Engineer: The target is a polymerase beta nucleotidyltransferase domain-containing protein. The site centres on a largely hydrophobic helix near its N-terminus, which an 81-residue minibinder meets with its first and third helices.

Target sequence: MVVRSSRNIYIALATLLEHMLQKYTRYRVLREFFDCPTKDFHMRELSRRTKIAQPSVTNHLNSLVKEGLVIKEKKGIYPTYVANRDNVLFKLYKKSDVILRIKQTGLGDYIYDACQPDAIVLFGSSAKGEDLENSDIDLFIQAPEKRLNLLQYEKKLNRKINLFFEENFSRLSGELKNNIINGTVLNGYLKVF

Starting binder: MSREVSPEEAAERIRELGDYVLELYERSEDEDPDELEEELESTVKALKEYIRNSNLSEEDKEMFLSMIDQVGDFGREAIYQ

Co-folded model of the target and the binder:
């Protein structure tokens, strides 16, 4: 939108800034539930972890509860909040978040340059948005096995990364085939035939 | 060693960038917009380096860098209007 007066440009900029920052603070609150899906949080703990002011955290929690992503519980004097792990949208957002975080580290490019794989596939619980605290990230690499230094990526993601190499999809066990084919291709094209 | 930066401090620096954009926009009535864009680009670059050199998580860095780019893009369009 083109702004032609100084008053309109002030409003447009203020609107942009507030929208971006509210979106960020909402995401930061939600991410605590992605990272710790079984944990019961108090609002003050979330404020400490995110470094977001308590009124903003409360507003975001109320919104997340209304959307069904978070469950508000009253177990004591103060309410607690826990991820609604079985909610379809929660799983979708959580899955999407882990995919984005993996891509942002550059891990896919590193593996692609080192192994020249046909495909890199995220599979297992993370690919379904069902991973728990400290679950490993499972990647299928459709290429010959190669030693890789994953330390920097594991540090960035705060999770262990397991690599599974196989050039020929048909050689995998039936169980592993099912897990990989229901995963998410991060790079390339999975060749199953 | 990384610079200690909280998300709140990063957000405040982005608001300050917004204030600066408004200043450049107002100056564009009387000053050469190419020179103002150079000032904006230099400021955007410096703020992005501030975020990159921070102890923020990589996720937070990428989000704040994206916000800085959006404010910079807004400012560039405003200066040339």
């Amino acid at each position: 939108m083109v702004v032609r007066s100084s008053r309109n440009i002030y409003i447009a900029l203020a609107t942009l800034l507030e929208h971006m920052l509210q979106k960020y603070t909402r995401y930061r609150v939600l991410r605590e539930f992605f990272d710790c899906p079984t944990k019961d949080f108090h609002m003050r703990e979330l404020s400490r972890r995110t470094k977001i002011a308590q009124p903003s955290v409360t507003n975001h929690l109320n919104s997340l509860v209304k959307e069904g992503l978070v469950i508000k519980e009253k177990k004591g004097i103060y309410p607690t909040y826990v991820a609604n792990r079985d909610n379809v949208l929660f799983k979708l957002y959580k899955k999407s978040d882990v995919i984005l975080r993996i891509k942002q580290t550059g891990l896919g490019d590193y593996i692609y340059d080192a192994c020249q794989p046909d495909a890199i596939v995220l599979f297992g619980s993370s690919a379904k948005g069902e991973d728990l605290e400290n679950s490993d990230i499972d990647l299928f690499i459709q290429a010959p096995e190669k030693r890789l230094n994953l330390l920097q990526y594991e540090k960035k993601l705060n999770r262990k990364i397991n690599l599974f190499f196989e050039e020929n999809f048909s050689r995998l066990s039936g169980e592993l085939k099912n897990n990989i084919i229901n995963g998410t291709v991060l790079n390339g094209y999975l060749k199953v035939f | 060693m990384s610079r200690e930066v909280s998300p709140e401090e990063a957000a405040e620096r982005i608001r300050e960038l917004g204030d600066y954009v408004l200043e450049l926009y107002e100056r564009s009535e009387d000053e050469d917009p190419d020179e103002l864009e150079e000032e904006l680009e230099s400021t955007v670059k410096a703020l992005k380096e501030y975020i990159r050199n921070s102890n923020l998580s990589e996720e937070d860095k990428e989000m704040f860098l994206s916000m800085i780019d959006q404010v910079g893009d807004f400012g560039r369009e405003a200066i040339y209007q």

Analyst: All the structures and binding effects we discuss are computed, and none is measured.

Engineer: The starting binder is the current lead. What does G18M+Y25V do?

Analyst: In binder helix 1, Gly18 grazes target Leu13 and Leu17, while Tyr25 rests against target Ser6 and Ile9. Predicted binding is far weaker, and the variant has no reliable placement. Methionine may crowd a tight spot, or valine may fall short of the surface tyrosine covers.

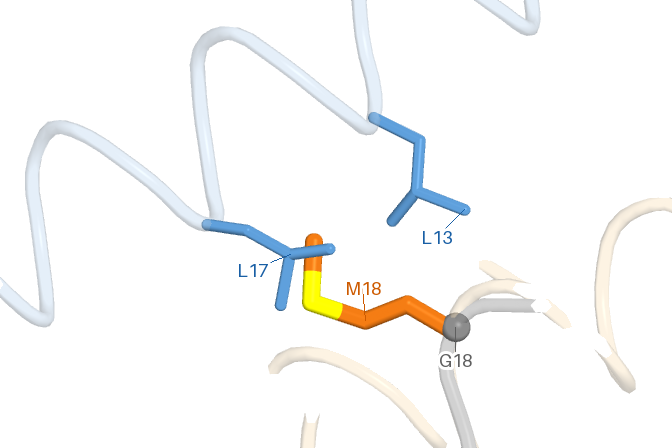
G18M is overlaid on the earlier pose, with the old side chain gray, the new one orange, and target Leu13 and Leu17 blue. In every panel, a dashed line is a polar contact in that particular model; the text follows the consensus of the predictions, so the two can differ.

Engineer: What about E8G+D60Q?

Analyst: Binder Glu8, in helix 1, touches target Lys51. Asp60, in helix 3, hydrogen-bonds to target Tyr24 and forms a salt bridge with Arg31. The pair makes predicted binding much weaker, leaving the pose uncertain. Glutamine lacks the charge for that bridge and glycine can destabilize a helix, so either could contribute.

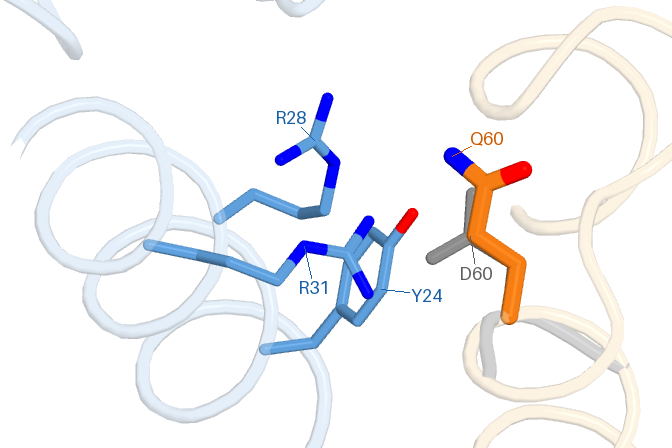
D60Q is overlaid on the earlier pose beside target Tyr24, Arg28 and Arg31.

Engineer: And L22I+E58Q?

Analyst: Binder Leu22, in helix 1, nestles among target Ile9, Tyr10 and Leu13, while Glu58 in helix 3 makes no lasting contact. Predicted binding is weaker. No pose is dependable, but isoleucine's branch near the backbone may fit that patch poorly.

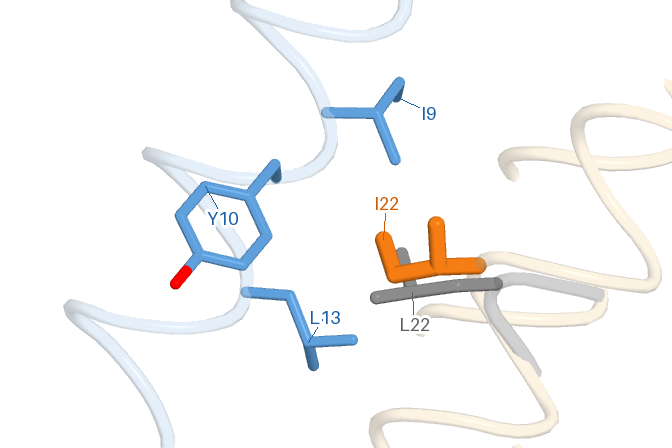
L22I is shown with target Ile9, Tyr10 and Leu13.

Engineer: How does E62L+M67V fare?

Analyst: Both sit in binder helix 3. Glu62 hydrogen-bonds to target Gln104, and Met67 lies across target Met20, Leu21 and Tyr24. Here predicted binding is far weaker, without a settled pose. Leucine cannot keep the hydrogen bond, and valine may be too short to replace methionine.

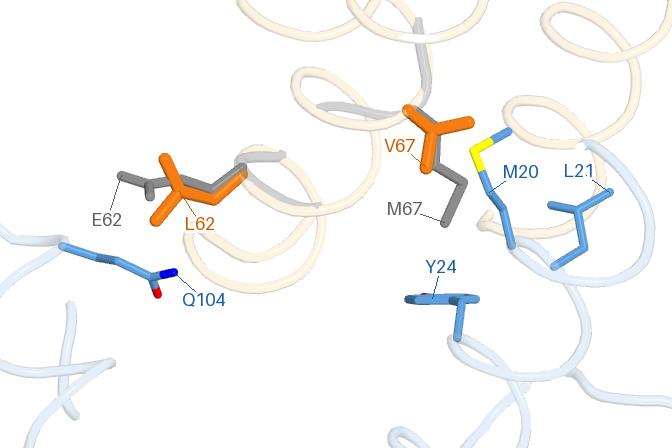
M67V and E62L are overlaid on the earlier pose near target Met20, Leu21, Tyr24 and Gln104.

Engineer: What happens with M67V+Q81W?

Analyst: This replaces the same methionine along with binder Gln81, which brushes target Val2 and Val3 from the chain's end. Again predicted binding is much weaker and the placement unclear. The two rounds share M67V, which casts suspicion on valine, though neither isolates it.

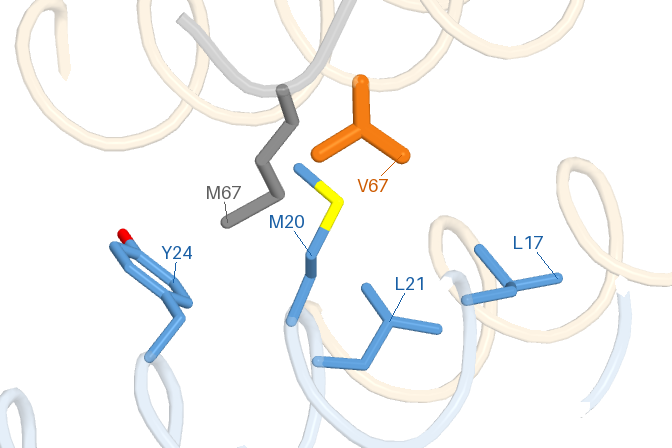
M67V is shown with target Leu17, Met20, Leu21 and Tyr24.

Engineer: What about P7Y+S57Y?

Analyst: Binder Pro7, early in helix 1, leans on target Tyr24, and Ser57, in a loop, just reaches target Arg31. Predicted binding comes out weaker. The large rings may be hard to accommodate, but there is no trustworthy pose to confirm that. The starting binder remains the current lead.

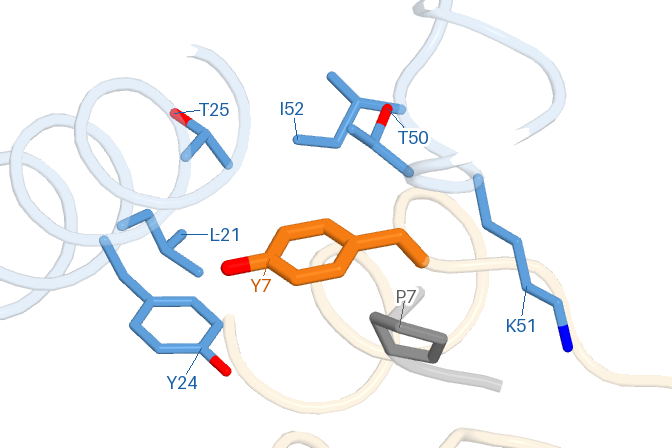
P7Y is shown with target Leu21, Tyr24, Thr25 and Lys51.

Engineer: And E12Q+M63F?

Analyst: Binder Glu12, in helix 1, has no regular partner, while Met63 in helix 3 touches target Tyr24 and Tyr27. Predicted binding is stronger, and this becomes the current lead. Gln12 stays free, and Phe63 meets target Met20, Leu21 and Tyr24. Binder Ala11 now reaches target Leu21, and binder Met67 and Val71 reach Leu17, although binder Pro7, Glu8 and Glu26 lose contacts. The phenyl ring plausibly suits this hydrophobic patch, but the two mutations are not separated.

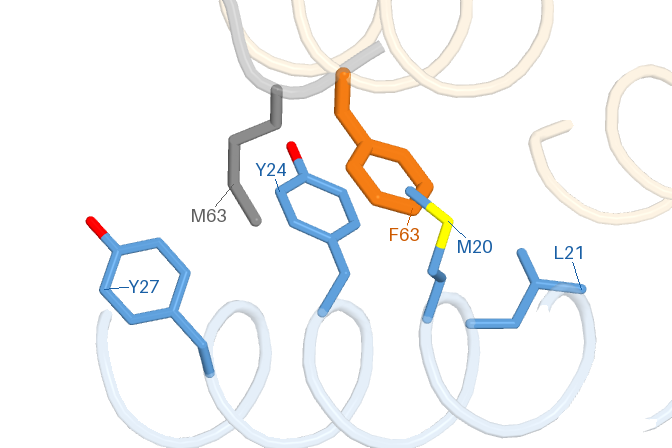
M63F is shown with target Met20, Leu21, Tyr24 and Tyr27.

Engineer: What does E8D+E41D do on that background?

Analyst: Binder Glu8 now only skims target Ala53, and Glu41 in helix 2 has no stable contact. The result is weaker predicted binding, so neither mutation is kept. Asp8 touches target Ile52 and hydrogen-bonds to the Ala53 backbone, while binder Ser6 meets target Lys51. These added contacts don't explain the decline.

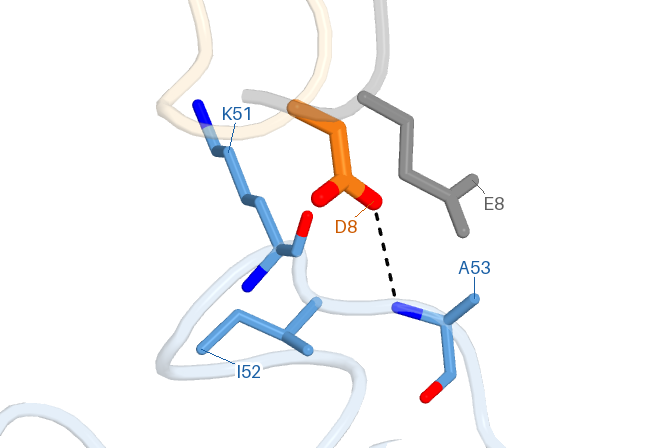
E8D is shown with target Lys51, Ile52 and Ala53.

Engineer: How about D60Q+F63W?

Analyst: In the current lead, Asp60 hydrogen-bonds to target Tyr24 and pairs with Arg28, while Phe63 covers target Met20, Leu21 and Tyr24. Predicted binding becomes far weaker. Gln60 scarcely reaches its partners, and Trp63 sits against target Lys23, Tyr24 and Tyr27. Among other rearrangements, binder Ala11 loses target Leu21 and binder Met67 loses Leu17. The missing charge, the oversized ring or both may be responsible.

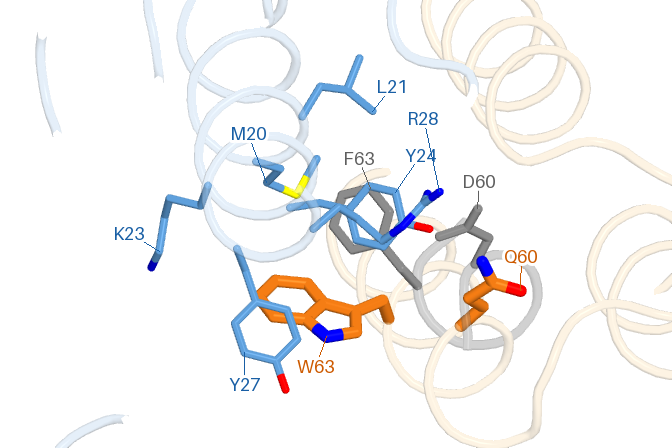
F63W and D60Q are shown with target Met20, Leu21, Lys23, Tyr24, Tyr27 and Arg28.

Engineer: And A11L+S66D?

Analyst: Binder Ala11, in helix 1, touches target Leu21, and Ser66 in helix 3 has no consistent contact. Predicted binding is far stronger, making this the current lead. Leu11 keeps target Leu21, Asp66 grazes target Met20, and the binder shifts. Its Glu4 and Glu8 form salt bridges with target Lys66 and Arg26 respectively, and its Pro7 rests on Arg26. Contacts from binder Val21, Tyr25 and Glu59 to target Leu13, Ser5 and Arg31 disappear. Leucine may fill more space and favor the new seating, though Asp66 could contribute too.

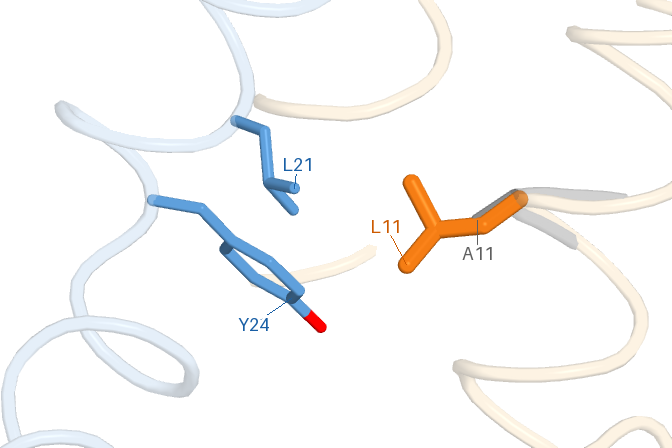
A11L is shown near target Leu21 and Tyr24, with the old binder overlaid on the new pose.

Engineer: What comes of E8D+E62V?

Analyst: Binder Glu8 now touches target Tyr93 as well as Arg26, while Glu62 has no steady partner. Predicted binding is about the same, so the current lead stands. Asp8 keeps the salt bridge but lies near the like charge of target Glu67, and Val62 stays free. The shorter acid apparently suffices in this pose.

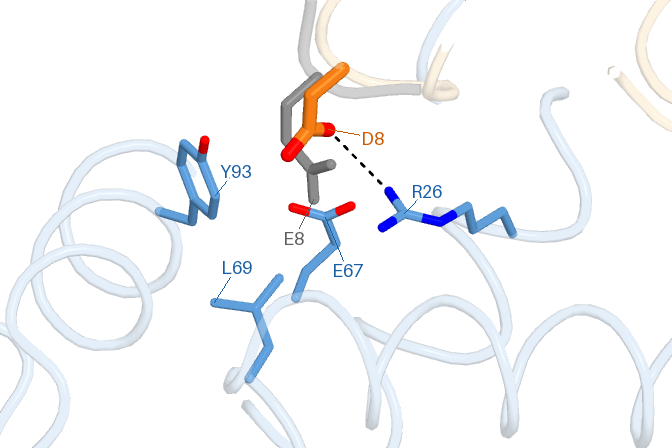
E8D is shown with target Arg26, Glu67, Leu69 and Tyr93.

Engineer: What about E8D+A78V?

Analyst: Alongside the same Glu8, this changes binder Ala78, which touches target Ile9 from helix 3. Predicted binding hardly moves. Asp8 still pairs with target Arg26 and Val78 still meets Ile9, so the extra bulk seems to add little.

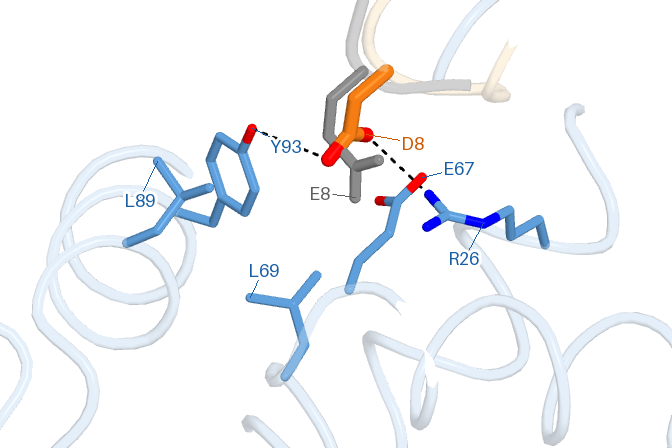
E8D is shown with target Arg26, Glu67, Leu69, Leu89 and Tyr93.

Engineer: And E8D+E29P?

Analyst: Binder Glu29, in helix 1, has no lasting contact, unlike Glu8. Predicted binding is essentially unchanged. Asp8 holds its bridge, Pro29 stays off the target, and binder Pro7 and Glu26 gain contacts with target Tyr24 and Ser6. Proline is perhaps tolerated because it falls late in the helix.

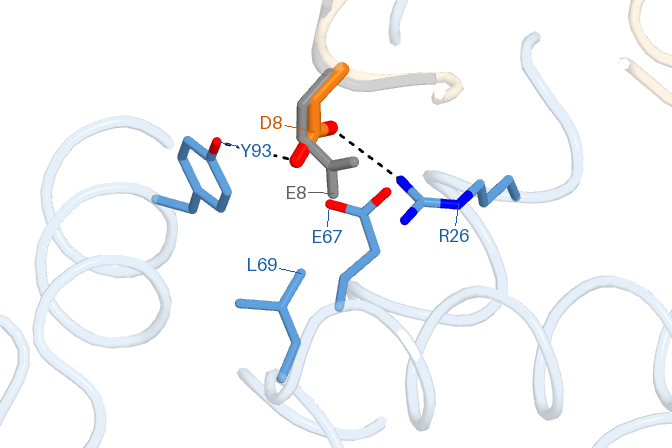
E8D is shown beside target Arg26, Glu67, Leu69 and Tyr93.

Engineer: How does F63M+F74W fare?

Analyst: In binder helix 3, Phe63 now contacts target Met20 and Tyr24, and Phe74 sits among target Ile9, Ala12, Leu13 and Leu16. Much weaker binding is predicted, with no reliable pose. Restoring methionine may undo the earlier gain, and tryptophan may overfill the space around position 74.

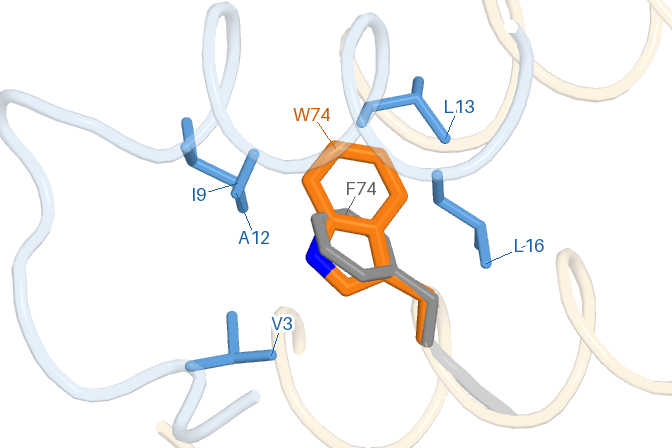
F74W is overlaid on the earlier pose with target Val3, Ile9, Ala12, Leu13 and Leu16.

Engineer: What does E8D+E41D do to the current lead?

Analyst: Binder Glu8 contacts target Arg26 and Tyr93, and Glu41 still has no partner. This time predicted binding stays about level. Asp8 keeps the bridge and hydrogen-bonds to target Tyr93, though close to Glu67, while Asp41 remains free. The same pair weakened predicted binding before the shift, so its effect probably depends on the surroundings of position 8.

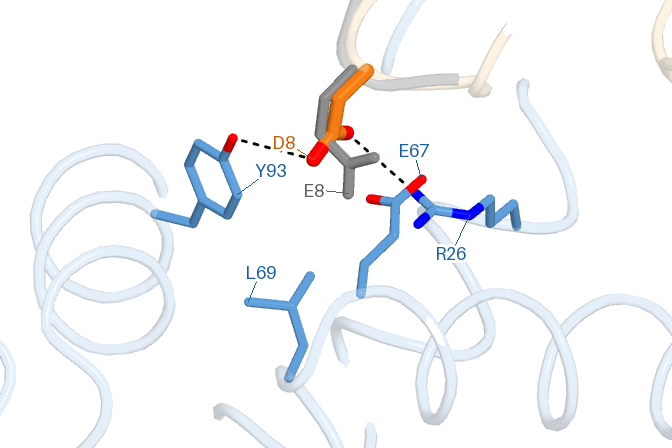
E8D is shown among target Arg26, Glu67, Leu69 and Tyr93.

Engineer: And E8D+N55S?

Analyst: Binder Glu8 has those same partners, and Asn55, in a loop, has none. There is no appreciable change in predicted binding. Asp8 again engages target Arg26 and Tyr93, and Ser55 stays free. Binder Pro7 gains target Tyr24 as binder Met67 loses Leu17, possibly an even trade.

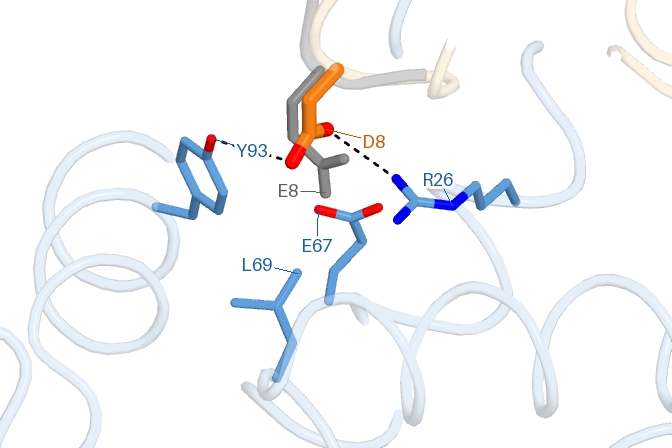
E8D is shown near target Arg26, Glu67, Leu69 and Tyr93.

Engineer: Which design is best overall?

Analyst: The one carrying A11L+E12Q+M63F+S66D. Its predicted binding is far stronger than the starting binder's, and its interface is modelled with confidence.

Final binder: MSREVSPEEALQRIRELGDYVLELYERSEDEDPDELEEELESTVKALKEYIRNSNLSEEDKEFFLDMIDQVGDFGREAIYQ

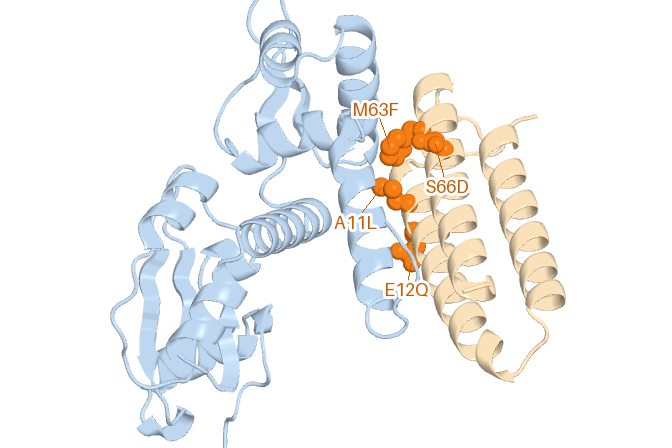
The final complex shows the target in pale blue and the binder in pale orange, with side chains that differ from the start as orange spheres.

Engineer: What does this target want from a binder?

Analyst: The predictions favor hydrophobic side chains fitted along the target helix. Binder Leu22, Tyr25, Phe74 and Ala78 gather around target Ile9, while Phe63, Phe64 and Met67 cover the stretch holding target Leu17, Met20 and Tyr24, and Leu11 meets target Leu21. Leucine at 11 and phenylalanine at 63 are the likeliest sources of improvement, although each arrives with a second mutation.

Around that core, they favor acids on the binder: Glu4 facing target Lys66, glutamate or aspartate at 8 facing target Arg26, and Asp60 hydrogen-bonding to target Tyr24.

They disfavor designs with tryptophan at binder position 63 or 74, methionine at 18, tyrosine at 7, glutamine at 60, or the beta-branched replacements at 22, 25 and 67. All of these come from paired mutations, so their individual costs remain inferred.